# A Minibinder for a Ribose-Phosphate Pyrophosphokinase-Like Domain

One leucine, set in a strand of the target, touched three phenylalanines of the starting binder at once. The target was a ribose-phosphate pyrophosphokinase-like domain-containing protein from Actinomycetes, possibly a single domain of it, and the binder was a three-helix protein of 65 residues. All structures and effects described here came from computer prediction, not from measurement.

Target sequence: MITLQINGVPVRLNWTTFPDTARGASISGALPTNPVDATIFARPDFKKGVNEMLFDIGMVVNILRNINNRIYIKLLMPYIPYARQDRNMVGHDAFTLKVFAAMLNSYNLDSVVVVDPHSDVSTGLINNVKIITQADVIGTNPIAEVL

Starting binder sequence: SFLNEFRTFSPENKQFFIDGLEDQVEILLDELDYEEKRGNEKGKKRAAKRIRMLLAMIIVLMANQ

Modelled complex:
Amino acid sequence: MITLQINGVPVRLNWTTFPDTARGASISGALPTNPVDATIFARPDFKKGVNEMLFDIGMVVNILRNINNRIYIKLLMPYIPYARQDRNMVGHDAFTLKVFAAMLNSYNLDSVVVVDPHSDVSTGLINNVKIITQADVIGTNPIAEVL
Amino acid sequence: SFLNEFRTFSPENKQFFIDGLEDQVEILLDELDYEEKRGNEKGKKRAAKRIRMLLAMIIVLMANQ
């Protein structure tokens, strides 16, 4: 599921699913004047699967770069998929988090903000990433980490 | 601080972000049950700590809607 702000103003996205299950995206309504920054809010739709979120981000990035090819794009993910798949497993297992990160990095995002319980691996794989910690939300109460 | 940024979100985007943290809590609860059933005490304690951290964040963010 995706929501969008441009220049700090909410912008409506329209989604289409075609008969072959391919997806389309568009912006409906008027854009803010002089679009220079965008925030994409993304979380998985567990009914559709976590992989559709990744492709949907790419469609929104495409729209934004067509509006302004120099637009600053921040991605905000309160949940990152595949966090448990954070290393090359035994035998011939895929390193799925690395695949996800490589595809996300191909979008050339200016900032990626995540909440991730396995934060050490995300910082090694995702370009321009910041991990939101408990301290970042609670402010100056670092004792809360003892709870 | 992220809390200051969160305060600037639209009401819909505040709830969207909180819903995403709640999704992560649900996944960690399933992980906790899995680790408990297989007797992995270290994995169980790690999942429980992360759930507590997320719940604390959710409480603060909900108070700032």

Each step edited the binder and was compared with the baseline, the best design up to that point.

## 1. p.Ser1Gly/p.Phe17Trp

Given p.Ser1Gly/p.Phe17Trp, the variant was expected to fall short of the baseline in binding the target. Binder position 1 only grazed target Asp136, before and after. In the second helix, Phe17 had rested on target Leu76 and Pro78, and tryptophan reached Met77 and Val115 as well. However, binder Phe2 left target Leu76, and binder Gln24 lost its hydrogen bond to the target's Val115 backbone. The larger ring may have crowded its neighbours, although it was not tested alone.

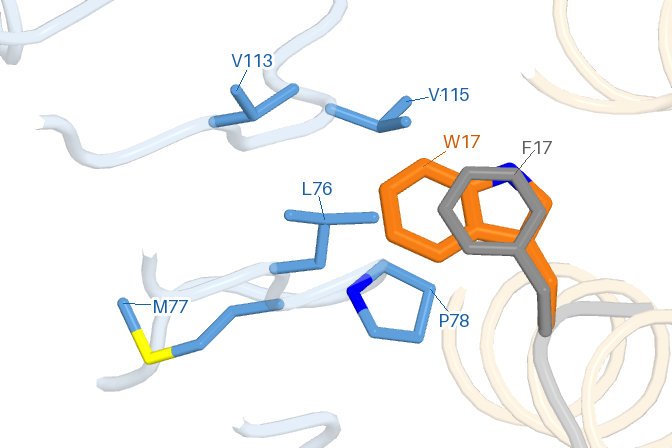
The p.Phe17Trp edit, with the old side chain in gray, the new one in orange, and target residues including Leu76, Met77, Pro78 and Val115 in blue. Here and below, any dashes link polar atoms that lie close in one sampled model; the discussion ignores those that don't recur across predictions.

## 2. p.Phe2Arg

The p.Phe2Arg edit amounted to a large downgrade in predicted binding. Phe2, in the first helix, had lain against target Leu76, Ile132 and Asp136, with a backbone hydrogen bond to the last. Arginine kept only the Ile132 contact and brought its positive charge near target Lys74 and Lys130. Lost hydrophobic packing and charge repulsion probably both contributed, and contacts loosened in the binder's second helix too.

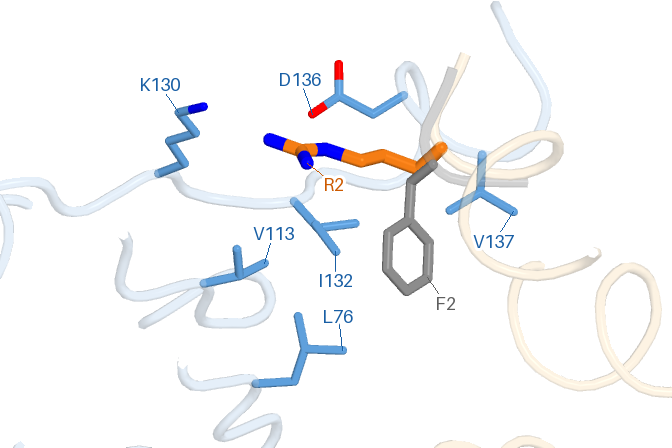
The p.Phe2Arg edit beside target Leu76, Lys130, Ile132 and Asp136.

## 3. p.Phe17Ile/p.Leu54Val/p.Leu61Pro

Relative to the baseline, p.Phe17Ile/p.Leu54Val/p.Leu61Pro made the design a far poorer predicted binder. The model could not place it on the target with confidence, so the new contacts were unknown. Previously, Phe17 had covered target Leu76 and Pro78, Leu54 had brushed Val115, and Leu61 had met Val137. Proline could have disrupted the binder's third helix, but the three effects could not be separated.

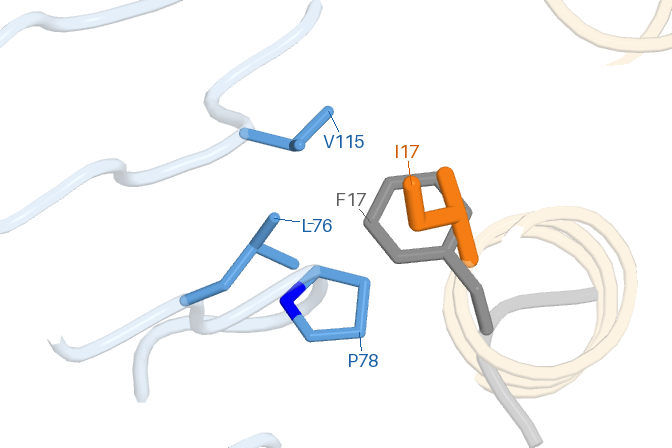
The p.Phe17Ile edit with target Leu76, Pro78 and Val115.

## 4. p.Arg50Ala

The p.Arg50Ala edit was expected to strengthen the complex with the target. Arg50, in the third helix, had touched and hydrogen-bonded to both target Pro117 and His118, whereas alanine merely rested on Pro117. Binder Phe17 gained target Val115 and binder Leu28 gained His118, although binder Gln24 lost a hydrogen bond and binder Arg46 approached the like-charged target Arg84. A small side chain may have let the helices settle better against this loop, outweighing the lost bonds. The edit was carried forward.

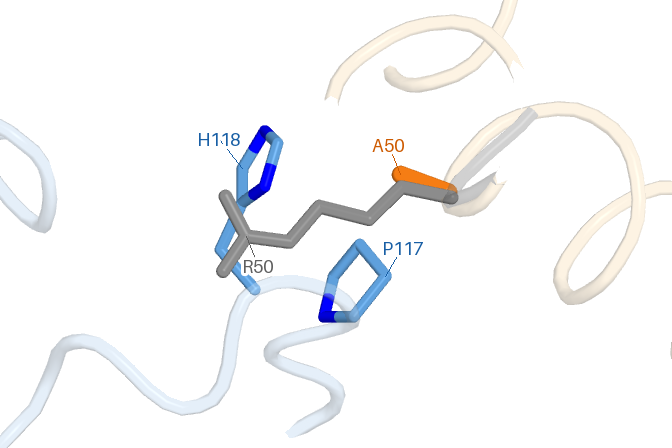
The p.Arg50Ala edit facing target Pro117 and His118.

## 5. p.Glu5Trp/p.Lys49Glu

Adding p.Glu5Trp/p.Lys49Glu to the binder made predicted binding weaker. Glu5, in the first helix, gave up a salt bridge to target Lys74, and tryptophan spread over Thr39, Lys74, Leu76 and Val113 instead. Position 49, in the third helix, had no consistent target contact with either charge. The lost salt bridge was a possible cost, but the contacts gave no clear explanation.

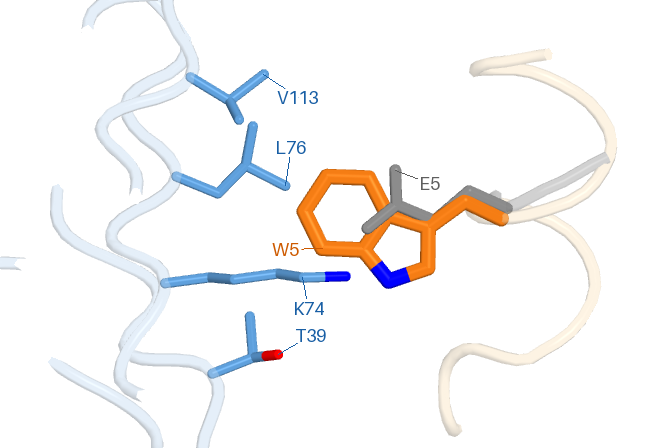
The p.Glu5Trp edit among target Thr39, Lys74, Leu76 and Val113.

## 6. p.Gly20Val/p.Met53Thr/p.Leu61Val

With p.Gly20Val/p.Met53Thr/p.Leu61Val, the variant was expected to bind far less well than the baseline. Gly20, in the second helix, had barely met target Arg43, Pro78 and Tyr79, and valine pressed on all three. Thr53 kept methionine's contact with target Gln134, while the shortened residue 61 nearly lost Val137. Binder Phe2 and Leu21 also came away from target Leu76 and Pro78, respectively. Valine at position 20 may have acted as a wedge, and all three new residues were beta-branched, a shape that suits helices poorly.

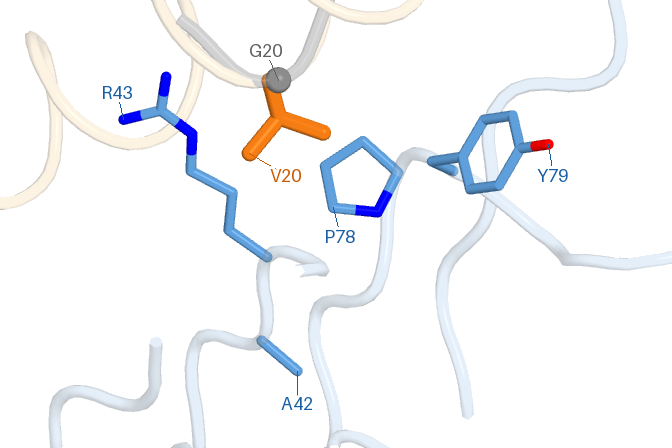
The p.Gly20Val edit next to target Arg43, Pro78 and Tyr79.

## 7. p.Phe2His/p.Lys49Tyr

The pair p.Phe2His/p.Lys49Tyr was a steep downgrade in modelled binding. Histidine retained target Ile132 and Asp136 and hydrogen-bonded to Lys130, but lost Leu76. Tyr49 only skimmed target Gln134, and a hydrogen bond from binder Arg46 to target His118 disappeared. Although not isolated, the histidine result agreed with step 2 in suggesting that position 2 needed a nonpolar group reaching Leu76.

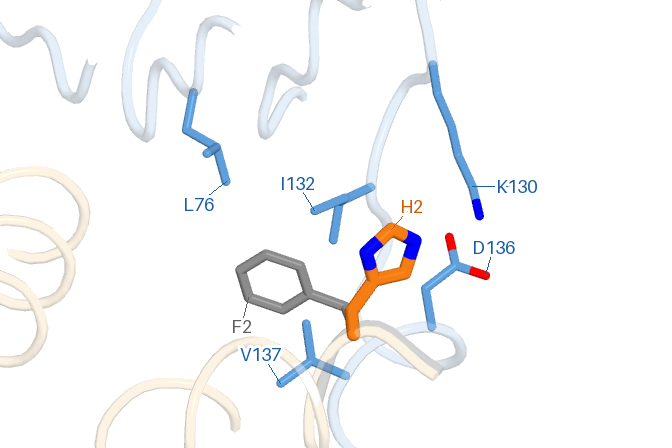
The p.Phe2His edit with target Leu76, Lys130, Ile132 and Asp136.

## 8. p.Gln24Arg

Compared with the baseline, p.Gln24Arg gave a poorer predicted binder. Gln24, in the second helix, had hydrogen-bonded to the backbone of target Pro78 while lying against Tyr79 and Pro117. Arginine kept only Tyr79, and binder Arg46 lost its hydrogen bonds to target His118. The long, charged side chain seemed ill suited to a position where a shorter one could reach the target backbone.

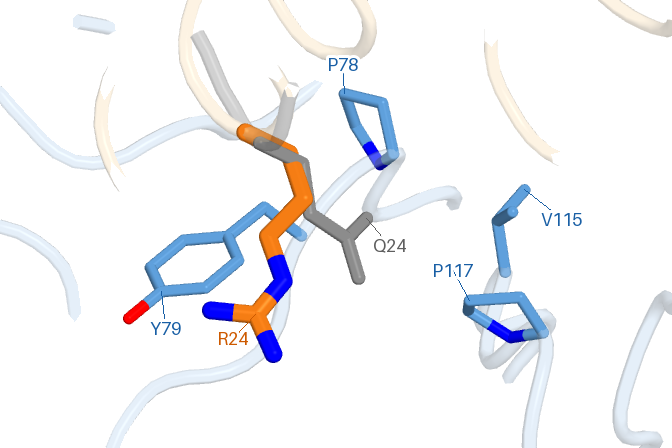
The p.Gln24Arg edit near target Pro78, Tyr79 and Pro117.

## 9. p.Lys49Glu

On its own, p.Lys49Glu was expected to leave the complex about as strong as before. Glutamate touched target His118, where lysine had found no lasting partner, while binder Leu28 lost its contact with that histidine. Other nearby gains and losses apparently balanced, and the baseline stayed as it was. This suggested that the setback in step 5 had involved the tryptophan, alone or in combination.

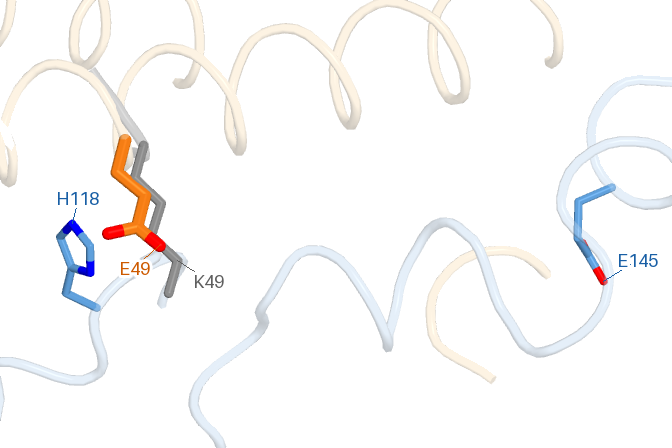
The p.Lys49Glu edit with target His118 and Glu145.

## 10. p.Gln24His/p.Glu36Asp/p.Lys49Glu

Introducing p.Gln24His/p.Glu36Asp/p.Lys49Glu made predicted binding tighter. Unlike arginine, histidine at position 24 preserved the hydrogen bond to the target's Pro78 backbone, and it still lay on Tyr79. Position 36 had no regular target contact in either form, and Glu49 again met His118. Farther away, binder Ser10 gained a backbone hydrogen bond to target Gln5 and contact with Pro10, while binder Asn13 drew against Gln5. His24 was a plausible contributor, but no variant isolated it. All three edits entered the baseline.

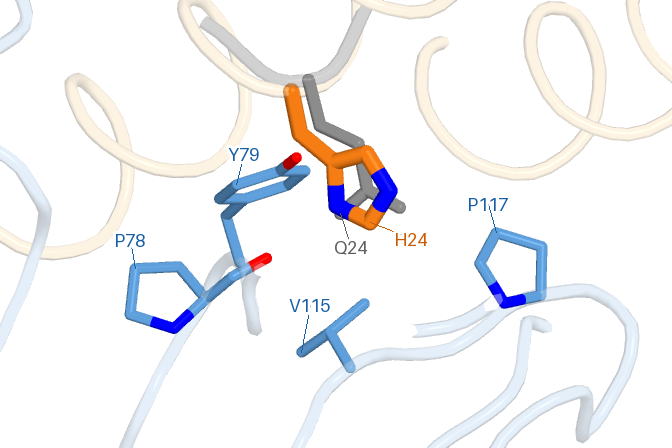
The p.Gln24His edit against target Pro78, Tyr79, Val115 and Pro117.

## 11. p.Phe9Leu

Given p.Phe9Leu, the variant was expected to bind less well than the baseline. From the loop between the first two helices, Phe9 had spanned target Phe41 and Leu76. Leucine reached only Phe41. Hydrophobicity alone was apparently insufficient, and the length and flat face of the ring probably mattered.

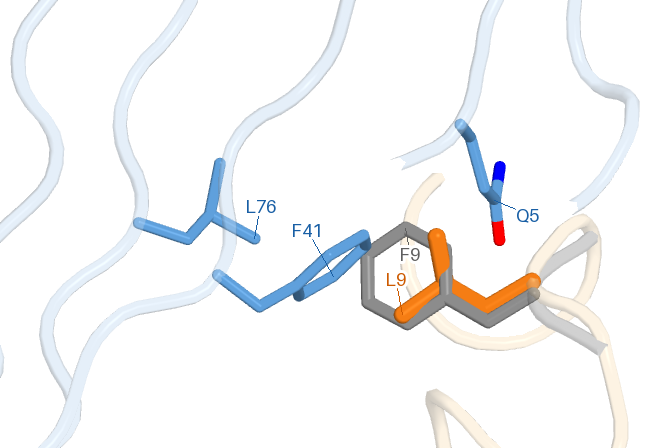
The p.Phe9Leu edit with target Gln5, Phe41 and Leu76.

## 12. p.Glu5Trp/p.Lys14Gln

The pair p.Glu5Trp/p.Lys14Gln counted as an upgrade to predicted binding. Tryptophan again replaced the salt bridge to target Lys74, this time covering Lys74, Leu76 and Val113. An indole can lie along a lysine's aliphatic stem while shielding nearby nonpolar residues. Position 14, in the second helix, made no stable target contact before or after.

The same tryptophan had been part of a poorer variant in step 5. The altered baseline or the accompanying Gln14 may have made the difference, but the contacts did not show which. Both edits were kept.

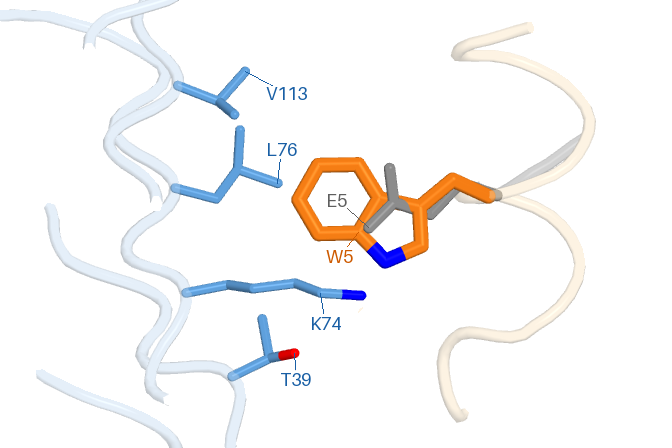
The p.Glu5Trp edit over target Lys74, Leu76 and Val113.

## 13. p.Phe17Tyr

Relative to the baseline, p.Phe17Tyr made the design a much poorer predicted binder. Tyrosine stayed on target Leu76 and Pro78 but lost Val115. In the third helix, binder Arg46, Glu49 and Leu54 each lost an interaction with target Pro117 or His118, and a few contacts gained elsewhere did not compensate. The added hydroxyl probably fitted badly in these nonpolar surroundings, where it found no hydrogen-bond partner on the target.

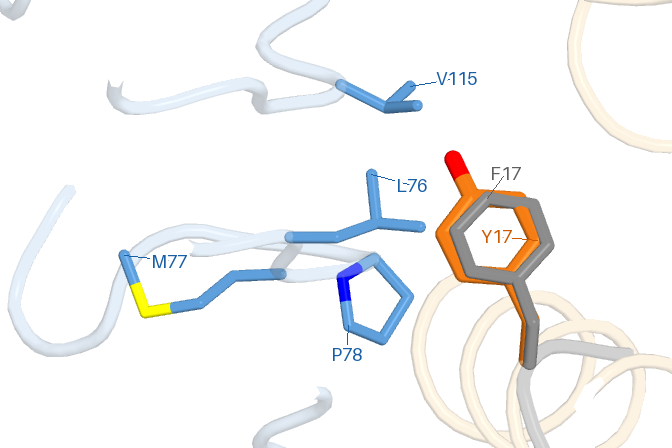
The p.Phe17Tyr edit amid target Leu76, Met77, Pro78 and Val115.

## 14. p.Leu3Phe/p.Arg46Asp

The combination p.Leu3Phe/p.Arg46Asp was expected to weaken the complex. Position 3 remained at the fringe, only brushing the target helix around Asp136 and Val137. Arg46 had formed a salt bridge with target Asp120, plus packing and a backbone hydrogen bond with His118. Aspartate scarcely reached His118. These losses probably outweighed any relief of repulsion from target Arg84, though the edit was not tested separately.

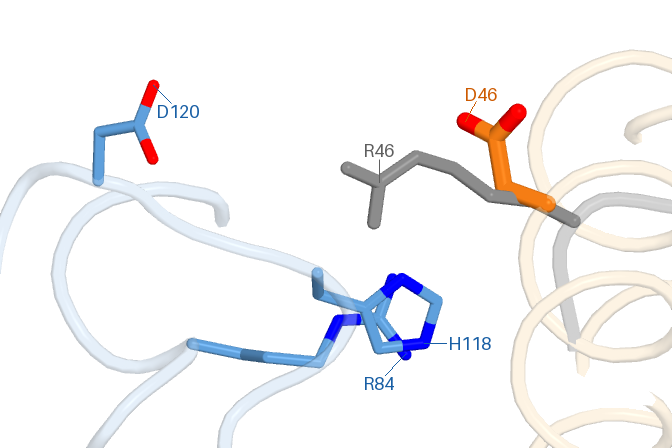
The p.Arg46Asp edit with target Arg84, His118 and Asp120.

## 15. p.Glu31Asn/p.Met53Gln

Adding p.Glu31Asn/p.Met53Gln made predicted binding essentially no different. Asn31, in the second helix, gave up glutamate's salt bridge to target Arg84, while Gln53 took over methionine's contacts with Pro117 and Gln134. Unless the two effects cancelled, neither that salt bridge nor a nonpolar residue at position 53 was essential. Neither edit was retained.

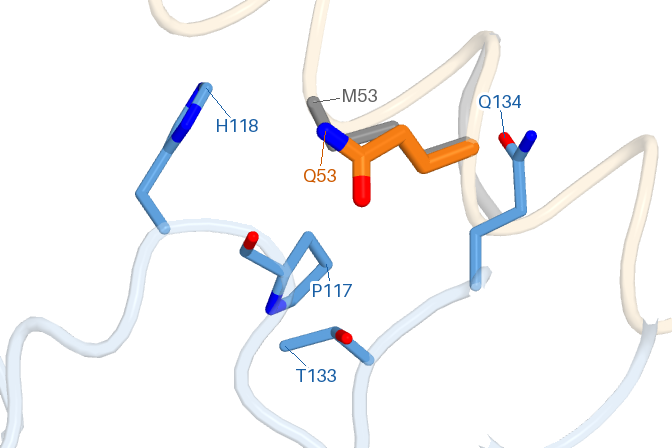
The p.Met53Gln edit beside target Pro117 and Gln134.

## 16. p.Phe16Met/p.Ala56Arg/p.Val60Trp

With p.Phe16Met/p.Ala56Arg/p.Val60Trp, the variant was expected to trail the baseline. Phe16, in the second helix, had covered the target's first three residues and the stretch from Phe41 to Arg43. Methionine lost Ile2, Ala42 and a backbone hydrogen bond to Arg43. In the third helix, Arg56 reached target Gln134, and Trp60 met the same Val137 and Ile138 as valine had. Losing the broad ring at position 16 was a likely but unproven cause.

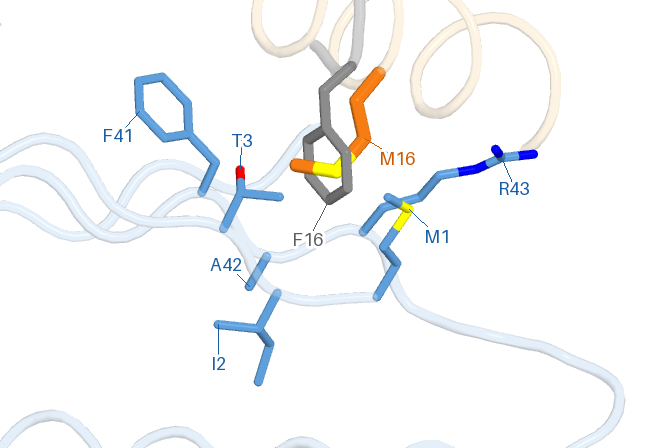
The p.Phe16Met edit across target Met1, Ile2, Thr3, Phe41, Ala42 and Arg43.

## 17. p.Asn13Ser/p.Phe17Tyr/p.Asp19Glu

Together, p.Asn13Ser/p.Phe17Tyr/p.Asp19Glu were a major downgrade to computed binding. Asn13 had hydrogen-bonded to target Thr3 and Gln5, and the shorter serine kept only the bond to Gln5. Glu19 preserved the salt bridge to target Arg43. Tyr17 again lost Val115, with the same losses at target Pro117 and His118 as in step 13. Tyrosine alone could therefore have accounted for the result, leaving the other two edits hard to judge.

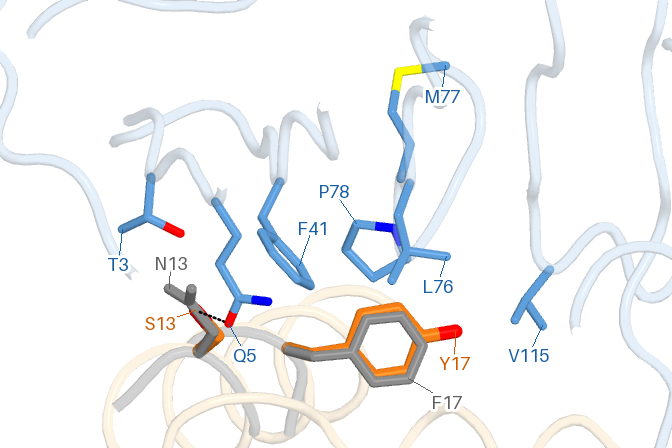
The p.Asn13Ser and p.Phe17Tyr edits with target Thr3, Gln5, Phe41, Leu76, Pro78 and Val115.

## 18. p.Asp19Phe

Against the baseline, p.Asp19Phe yielded a far poorer predicted binder. Asp19, in the second helix, had formed a salt bridge with target Arg43, whereas phenylalanine simply leaned on that arginine. No other contacts changed, which pointed to the charge pair as the important feature. This salt bridge appeared to matter much more than the one removed in step 15.

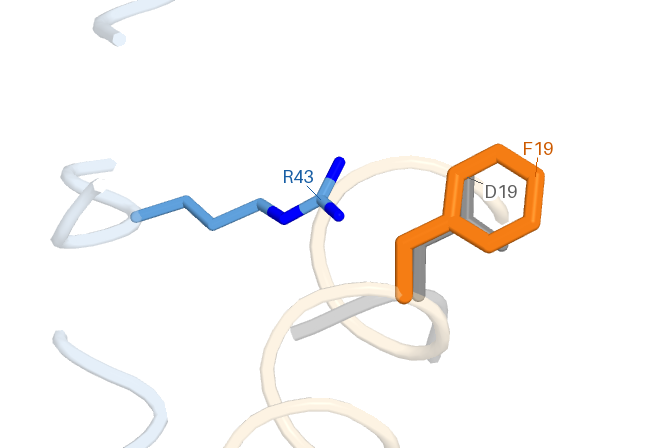
The p.Asp19Phe edit facing target Arg43.

## 19. p.Trp5Leu/p.Phe9Leu/p.Phe17Met

The combination p.Trp5Leu/p.Phe9Leu/p.Phe17Met was expected to weaken the complex greatly. Leu5 kept target Leu76 but lost Lys74 and Val113, Leu9 again lost Leu76, and Met17 exchanged Val115 for Phe41. Binder Phe2 also slid from target Leu76 to Val113. Three aliphatic side chains apparently could not cover the surface as the rings had, although only Leu9 had been tested alone.

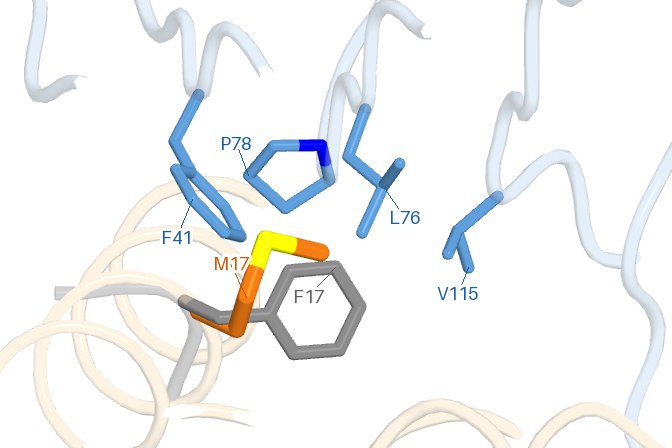
The p.Phe17Met edit among target Phe41, Leu76, Pro78 and Val115.

## What the target wanted

The best design was that of step 12, carrying p.Glu5Trp/p.Lys14Gln/p.Gln24His/p.Glu36Asp/p.Lys49Glu/p.Arg50Ala. It was predicted to bind far better than the starting design, through a confidently modelled interface.

Final binder sequence: SFLNWFRTFSPENQQFFIDGLEDHVEILLDELDYEDKRGNEKGKKRAAEAIRMLLAMIIVLMANQ

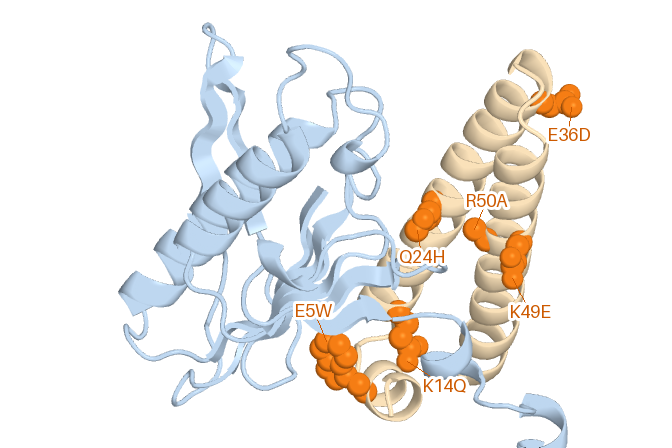
The whole final complex, with the target in pale blue, the binder in pale orange and the side chains that differ from the start as orange spheres.

The predictions favored an aromatic cluster around target Leu76, with phenylalanine at binder positions 2, 9 and 17 and, depending on context, tryptophan at position 5. Binder Phe16 extended the cover over target Phe41 and the start of the target chain. Binder Leu21, Met57, Val60 and Leu61 supplied nonpolar contacts around target Val115 and Val137.

Among polar contacts, the predictions favored an acid at binder position 19 for target Arg43, a compact hydrogen-bonding residue at 24 for the Pro78 backbone and, less certainly, arginine at 46 for His118 and Asp120. Small residues were preferred at binder position 50 and probably at 20, while positions 31, 49 and 53 tolerated some change.

The predictions argued against polar or positive residues at binder position 2, a hydroxyl at 17, loss of the charge at 19 and arginine at 24 or 50. Variants that traded the aromatic rings for aliphatic chains, or put proline in the third helix, were also predicted to bind less well.